# Interface mutations in a minibinder designed against a Bacillota N-acetylmuramoyl-L-alanine amidase

Target amidase sequence (possibly a single domain of the enzyme): MTVELLPVNPYSRPGIPLEQVNGIVIHYVGNPGTTAAQNHSYFENLAQTGETYASSHFLVGLEGEIIQNVPLDEIAYCSNQRNEDTISIECCHPDDSGAFNQATYDSLVQLTRWLMEAYDLDTDQVIRHYDVTGKICPKSFVENPEEWEQFLKDLEQ

Starting sequence of the 64-residue minibinder: QRKLMTKEKAKIFLEKFKKMGKKEQYKFFLKIINEYKPDDNDDDPESKEVFREVIDEMFDIMYQ

Structure prediction before any mutation:
Amino acid sequence: MTVELLPVNPYSRPGIPLEQVNGIVIHYVGNPGTTAAQNHSYFENLAQTGETYASSHFLVGLEGEIIQNVPLDEIAYCSNQRNEDTISIECCHPDDSGAFNQATYDSLVQLTRWLMEAYDLDTDQVIRHYDVTGKICPKSFVENPEEWEQFLKDLEQ
Amino acid sequence: QRKLMTKEKAKIFLEKFKKMGKKEQYKFFLKIINEYKPDDNDDDPESKEVFREVIDEMFDIMYQ
């Protein structure tokens, strides 16, 4: 895992405290074939472009690499009204199906389990962006509910 | 549901914001983003610009 914190800025890292963690929200980046480093650069460049308001605490890349963008005691802009009480993970995917390759999936499971232990969360507190807003995100876990259920099972020992 | 940010609303929100304590400012800032952030499909350019300006001003107030 590499820690590469975004500069404090209104568009991707507002510096607002995350007072409590009640869940983890799983996302996909939605840009097939992009790397964790490329998506990190996108969030960083928002400080200059001001194009939108977006960031995640973590990125999980196509080779399973993990980048931390935002401290765990600060909010990120990933999950709408749940930004105030959740940690967010954005996962890279190789193609338009949104399916995670094995390296990405394994790192996602390990990272999510680590966060669940750190914050004393159980699997019903791990949700999709879909569960917050109805957005089709992460696409493969929404379109294939059996894959989502398998992910939740993999979080248990 | 997303709402349109108008110049009149922005002025009222900034006046309220300046009177808030820090924790209250954080919550209000996040609430305004959640309720008023434009998306690609309901694109009023004036509303987008007013939204960006009020958020920039709120951010400056929080860190001054």

The site lay mostly on loops of the target. It comprised a stretch from Val8 to Glu19 rich in proline, a segment from Gln48 to Tyr53, and a patch around Ile75, Tyr77, Asn80, Gln81 and Glu84. In the starting design, binder helix 2 rested against target Ile16, Pro17, Tyr53, Ile75, Tyr77 and Glu84, and the following loop also reached Tyr53. Helix 3 ran from Tyr53 past Tyr11 to Pro14 and Gly15.

All structures and binding outcomes described here were computed, and none was measured. Each variant was made from, and compared with, the best design up to that point, termed the template. Mutations always refer to the binder.

## Arg52→His + Asp56→Trp

This pair of mutations was predicted to be deleterious. In the template, binder Arg52 and Asp56 on helix 3 each hydrogen-bonded to target Tyr11, while Arg52 also bonded to the Thr49 backbone and lay against Gly50. His52 retained only the bond to Tyr11. Trp56 bonded to Tyr11 and packed against it and Pro10.

Elsewhere, binder Phe29, Phe59 and Tyr63 gained packing on target Pro10, Val8 and Pro14, respectively, but Ile33 left target Tyr77 and Lys37 lost its bond to the Tyr53 backbone. Histidine may have been too short to reach Thr49, or tryptophan may have shifted the binder; the effects could not be separated.

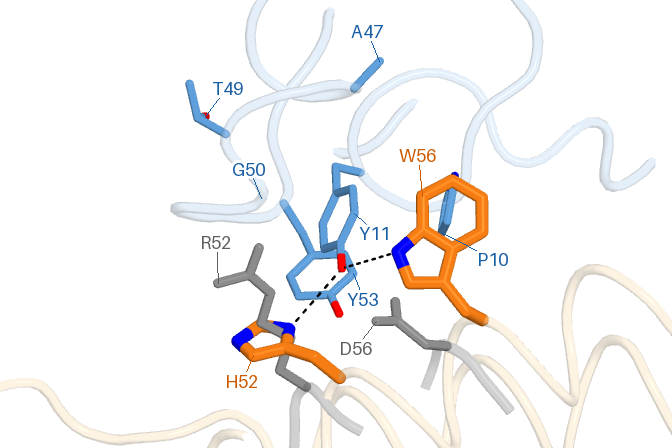
Arg52→His + Asp56→Trp near target Pro10, Tyr11, Thr49 and Gly50, with old side chains in gray, new ones in orange and target residues in blue. Dashes in these pictures mark polar contacts in a single prediction; some don't hold up in repeat predictions, and the text doesn't count them.

## Phe59→Leu

Computed binding went down sharply with Phe59→Leu. The phenylalanine on helix 3 had covered target Asn9, Pro10 and Pro14, whereas the variant could not be placed reliably on the target. Aromatic faces pack well against proline rings, and the smaller, branched leucine probably could not span this surface.

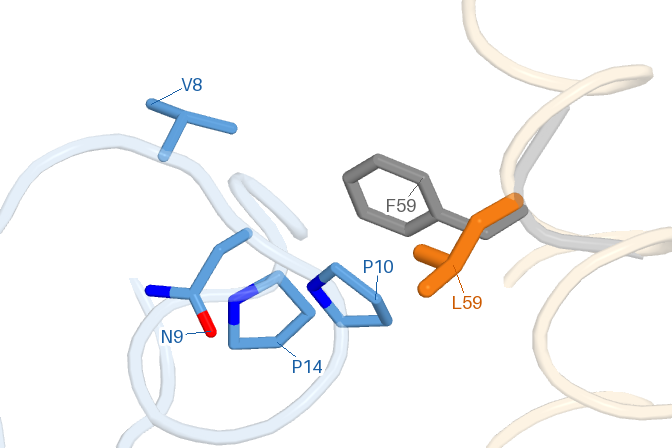
Phe59→Leu beside target Val8, Asn9, Pro10 and Pro14, with the variant superimposed on the earlier design's pose.

## Arg52→Leu + Phe59→Leu

The combination was expected to reduce affinity greatly, and its binding mode was uncertain. Besides removing the ring that covered the target prolines, it replaced Arg52 with a side chain unable to hydrogen-bond to target Tyr11 or Thr49. Because Phe59→Leu alone had a similar outcome, the contribution of Leu52 remained unknown.

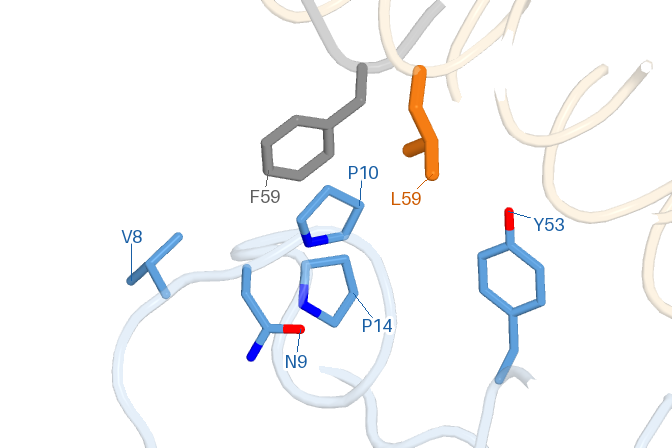
The Phe59→Leu site of the double variant, with target Val8, Asn9, Pro10, Pro14 and Tyr53.

## Leu30→Ala + Ile33→Val

The modelled interface deteriorated severely when these helix 2 residues were shortened. Binder Leu30 had packed against target Ile16, Ile75 and Glu84, and Ile33 against Tyr53 and Tyr77. No dependable pose emerged for the variant. Trimming both side chains plausibly left a largely hydrophobic patch underfilled, although neither mutation was tested alone.

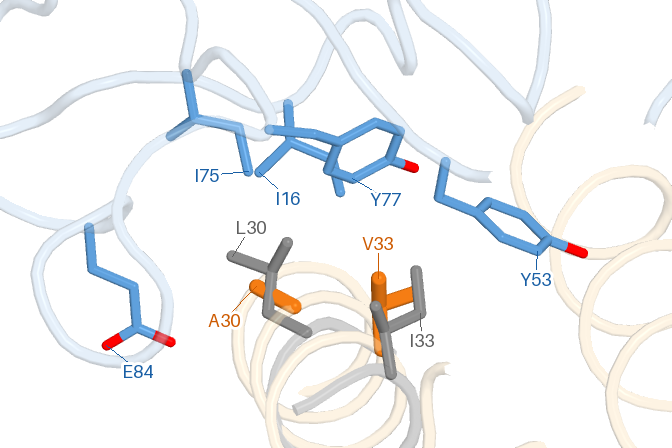
Leu30→Ala + Ile33→Val facing target Ile16, Tyr53, Ile75, Tyr77 and Glu84.

## Lys37→Met

Lys37→Met, in the loop after helix 2, was predicted to be neutral. The lysine had packed against target Tyr53 and hydrogen-bonded to its backbone; methionine preserved the packing without the bond. Binder Phe59 also gained contact with target Val8, while Ile33 lost Tyr77. The lysine's charge and hydrogen bond thus appeared dispensable, and the template was unchanged.

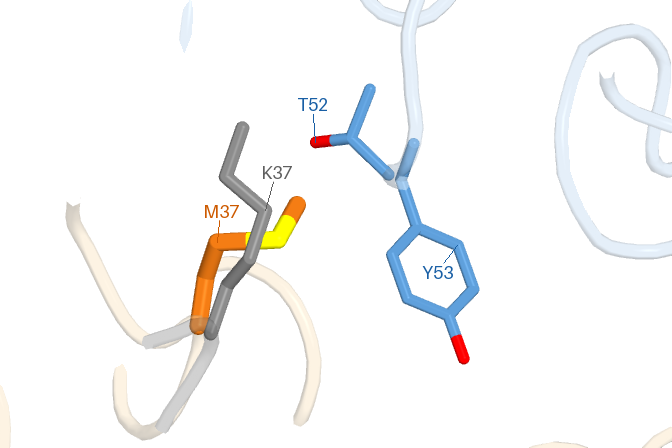
Lys37→Met next to target Thr52 and Tyr53.

## Lys37→Glu

Reversing the charge at the same position left computed binding essentially level. Glu37 maintained the packing and backbone hydrogen bond at target Tyr53 and added a bond to Thr52. The extra bond brought no evident benefit, perhaps because polar groups on a loop can be satisfied equally well by water. Lys37 was retained.

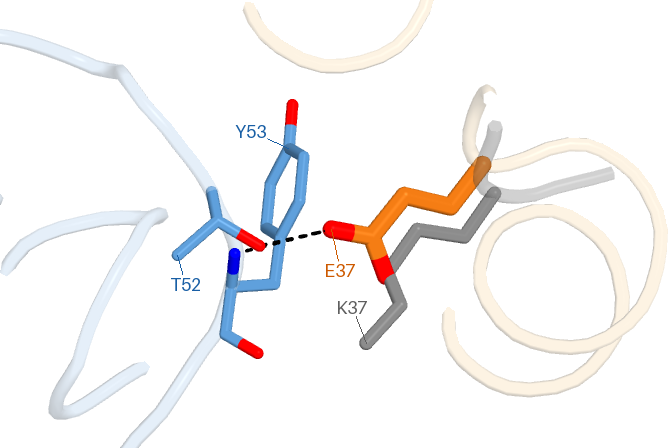
Lys37→Glu next to target Thr52 and Tyr53.

## Leu30→Phe

Leu30→Phe was predicted to be strongly deleterious. The leucine's contacts with target Ile16, Ile75 and Glu84 gave way to a complex that could not be modelled with confidence. Since phenylalanine is also hydrophobic, the likely problem was shape: a larger, rigid ring may not have fitted the space among these residues.

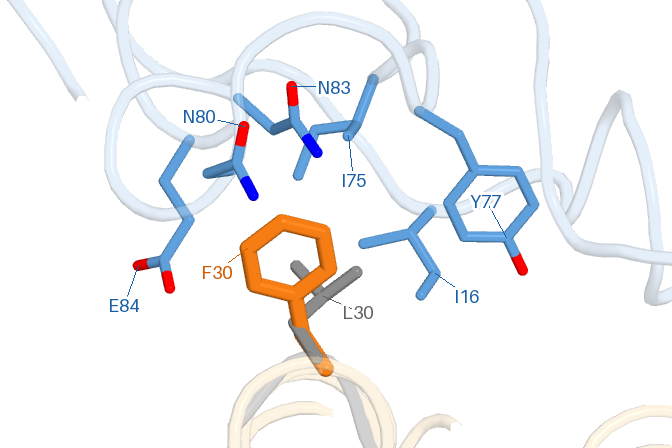
Leu30→Phe among target Ile16, Ile75, Tyr77 and Glu84.

## Leu30→Ile + Phe59→Leu

Computed binding fell steeply for this variant, which also lacked a well-defined pose. Isoleucine matches leucine in size but branches closer to the backbone, which could have altered the fit against target Ile16 and Ile75. However, Phe59→Leu was sufficient for a large predicted loss, so little could be concluded about Ile30.

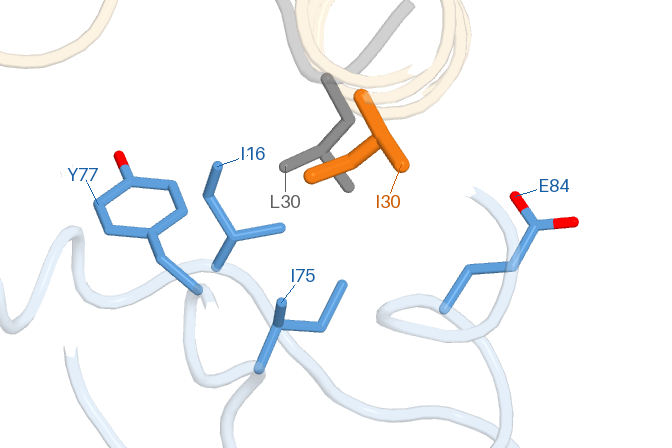
The Leu30→Ile site of the double variant, with target Ile16, Ile75, Tyr77 and Glu84.

## Arg52→Glu

A large reduction in affinity was expected from Arg52→Glu. The arginine had reached target Tyr11, Gly50 and the Thr49 backbone, whereas the variant's position on the target was unresolved. Glutamate is shorter and cannot donate a hydrogen bond to a backbone carbonyl, the probable partner at Thr49. Its negative charge, one helical turn from binder Asp56, may also have been unfavorable.

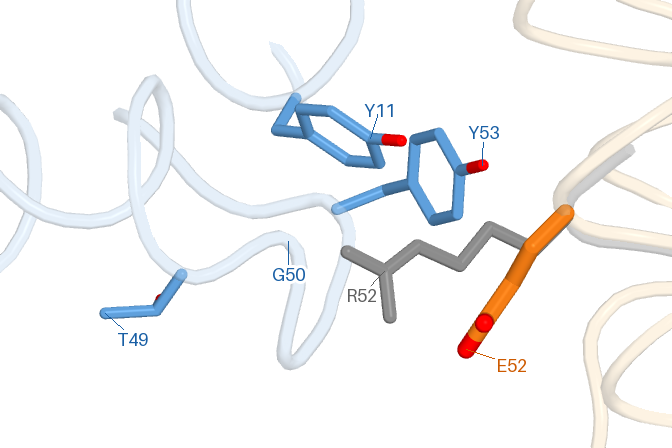
Arg52→Glu near target Tyr11, Thr49, Gly50 and Tyr53.

## Asn34→Tyr

Asn34→Tyr, on helix 2, was predicted to be beneficial. The asparagine had only grazed target Asn80 and Gln81, while the tyrosine packed against Asn80 and hydrogen-bonded to Gln81. Binder Phe59 and Tyr63 additionally gained packing on target Val8 and Gly15, respectively. A longer side chain with a flat ring and a polar tip apparently suited these amide residues and extended the interface. This variant became the template.

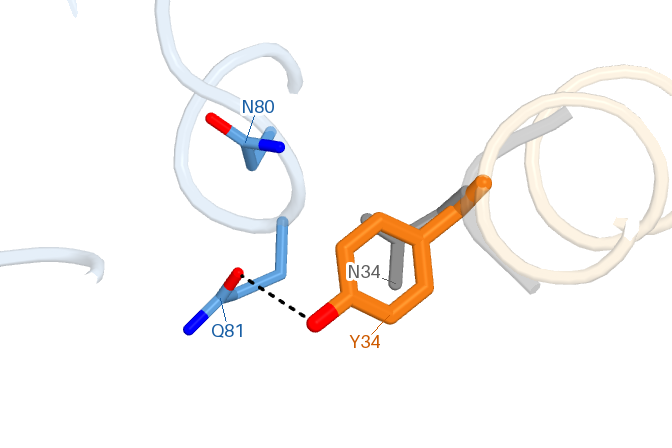
Asn34→Tyr beside target Asn80 and Gln81.

## Ile55→Phe

The modelled interface deteriorated markedly with Ile55→Phe on helix 3. Both the old and new side chains packed against target Tyr53, so the contacts did not explain the result. Crowding was one possibility, as binder Ile33, Lys37 and Phe51 already surrounded that tyrosine.

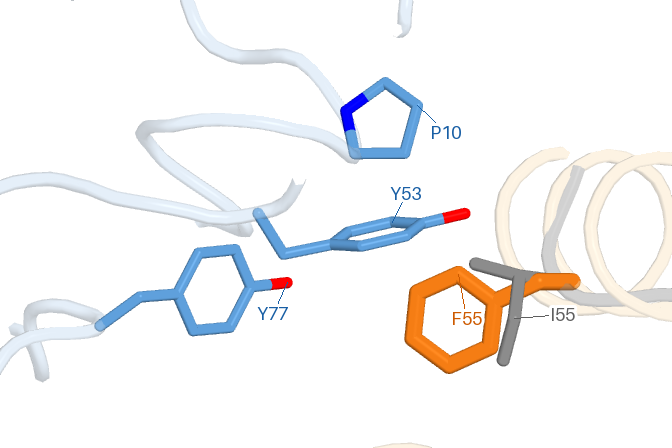
Ile55→Phe with target Pro10, Tyr53 and Tyr77.

## Tyr34→Trp + Arg52→Leu

Together, these mutations were expected to reduce affinity substantially. Binder Trp34 still lay against target Asn80 but lacked the tyrosine's hydrogen bond to Gln81. Leu52 kept the arginine's packing on target Tyr11, while losing the Gly50 contact and the bonds to Tyr11 and the Thr49 backbone. Nonpolar contact seemed a poor substitute for these polar interactions, though the loss could not be assigned to either position.

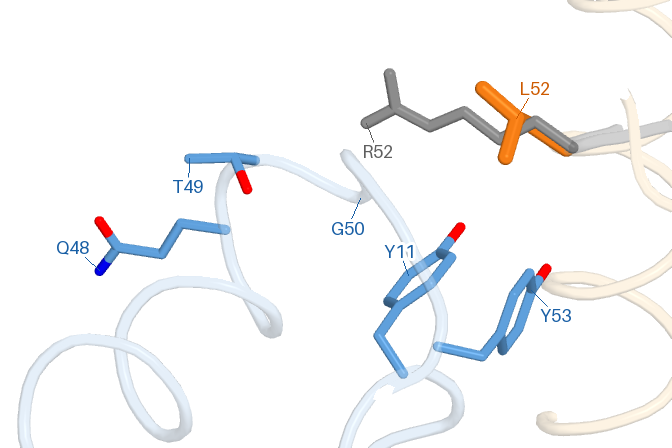
The Arg52→Leu site of the double variant, with target Tyr11, Thr49, Gly50 and Tyr53.

## Ile33→Phe + Phe59→Val

This variant was predicted to be highly deleterious, and no credible binding geometry was obtained. It introduced a ring where binder Ile33 had fitted against target Tyr53 and Tyr77, and removed the ring that covered Val8, Asn9, Pro10 and Pro14. Valine is smaller than leucine, which had already fared poorly at position 59, so that mutation may have been enough. Crowding by Phe33 could also have contributed.

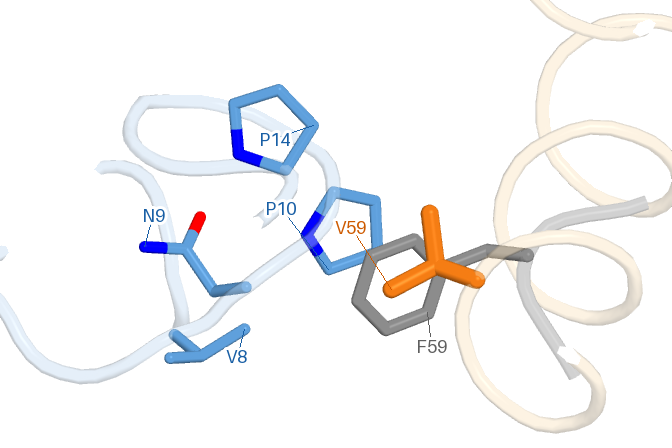
The Phe59→Val site of the double variant, with target Val8, Asn9, Pro10 and Pro14.

## Phe29→Leu + Leu30→Ile

Computed binding dropped heavily after these adjacent helix 2 mutations, leaving the pose in doubt. Both original residues had packed against target Ile16, with Leu30 also touching Ile75 and Glu84. The replacements remained hydrophobic, which suggested that this patch depended on side-chain shape. Whether one or both were responsible was not established.

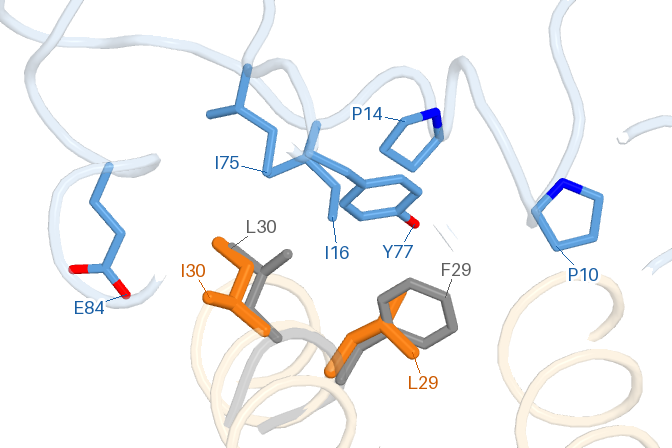
Phe29→Leu + Leu30→Ile near target Pro14, Ile16, Ile75 and Glu84.

## Asp56→Glu + Tyr63→His

These helix 3 mutations were expected to enhance affinity. Binder Glu56 preserved the aspartate's hydrogen bond to target Tyr11 and added packing against it, presumably through its extra methylene group. His63 kept the tyrosine's bond to the Pro14 backbone and its packing on Gly15, but not the bond to the Gly15 backbone. Binder Met62 newly contacted target Ile16.

The smaller ring may have let the end of the helix settle closer to the target, but neither mutation could be credited individually. Both were carried into the new template.

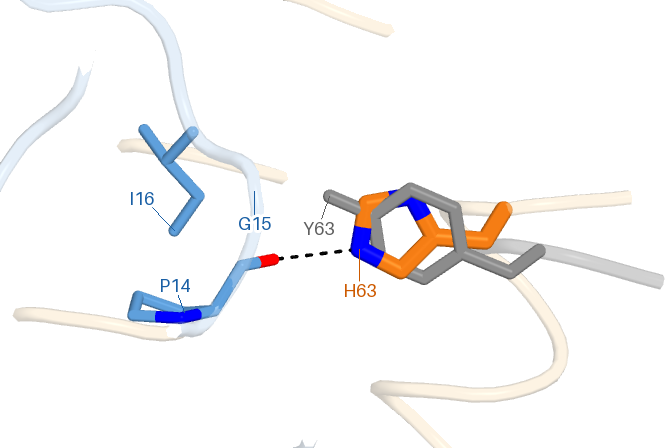
The Tyr63→His site of the double variant, with target Pro14, Gly15 and Ile16.

## Tyr26→Leu

Computed binding went down with Tyr26→Leu on helix 2. The tyrosine had packed against target Ile16 and Pro17, whereas leucine reached only Ile16. As at position 59, the result was consistent with an aromatic ring covering a target proline better than a branched aliphatic side chain.

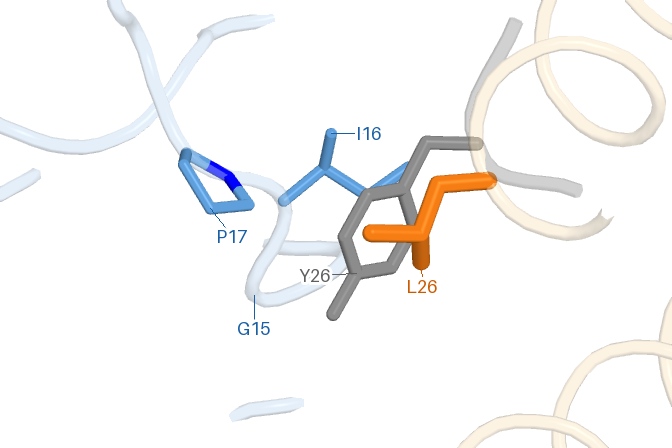
Tyr26→Leu beside target Gly15, Ile16 and Pro17.

## Arg52→Lys

The predicted effect of Arg52→Lys was neutral. Lysine retained the hydrogen bond to the target Thr49 backbone and the packing on Tyr11, lost the bond to Tyr11, and gained contact with Gly50. Unlike histidine, leucine and glutamate, it shared arginine's long reach and positive charge, suggesting that these mattered more than the bond to Tyr11. The template kept Arg52.

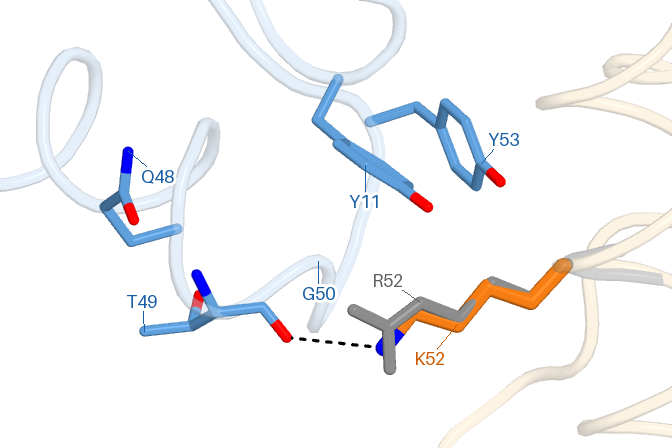
Arg52→Lys near target Tyr11, Thr49, Gly50 and Tyr53.

## Final design and preferences of the target

The best design carried Asn34→Tyr + Asp56→Glu + Tyr63→His and had the sequence: QRKLMTKEKAKIFLEKFKKMGKKEQYKFFLKIIYEYKPDDNDDDPESKEVFREVIEEMFDIMHQ

Its predicted binding was far better than that of the starting design, and its interface was modelled with confidence. In this model, binder Tyr34 still packed against target Asn80, although its hydrogen bond to Gln81 was absent.

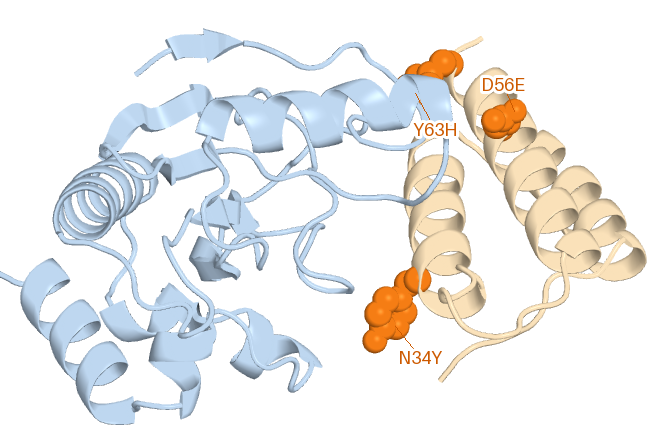
The final complex, with the target in pale blue, the binder in pale orange and side chains that differ from the starting design as orange spheres.

The predictions favored a closely fitted hydrophobic surface. Aromatic residues suited the target's prolines, with binder Phe59 over Pro10 and Pro14 and Tyr26 against Pro17. Binder Leu30, alongside Phe29, covered the Ile16 region, while Ile33 and Ile55 met target Tyr53. Leucine at position 26 or 59 and phenylalanine at position 30 or 55 were disfavored individually. The evidence for retaining Phe29 and Ile33 came only from double variants.

Around this surface, the predictions favored a long, positively charged residue at binder position 52, either arginine or lysine, reaching the target Thr49 backbone; glutamate there was strongly disfavored. They also favored tyrosine at position 34 against target Asn80 and, as a pair, Glu56 against Tyr11 and His63 against Pro14 and Gly15. Position 37 tolerated lysine, methionine or glutamate. Overall, the computed gains came from adjusting these peripheral contacts while preserving the size and shape of the hydrophobic residues.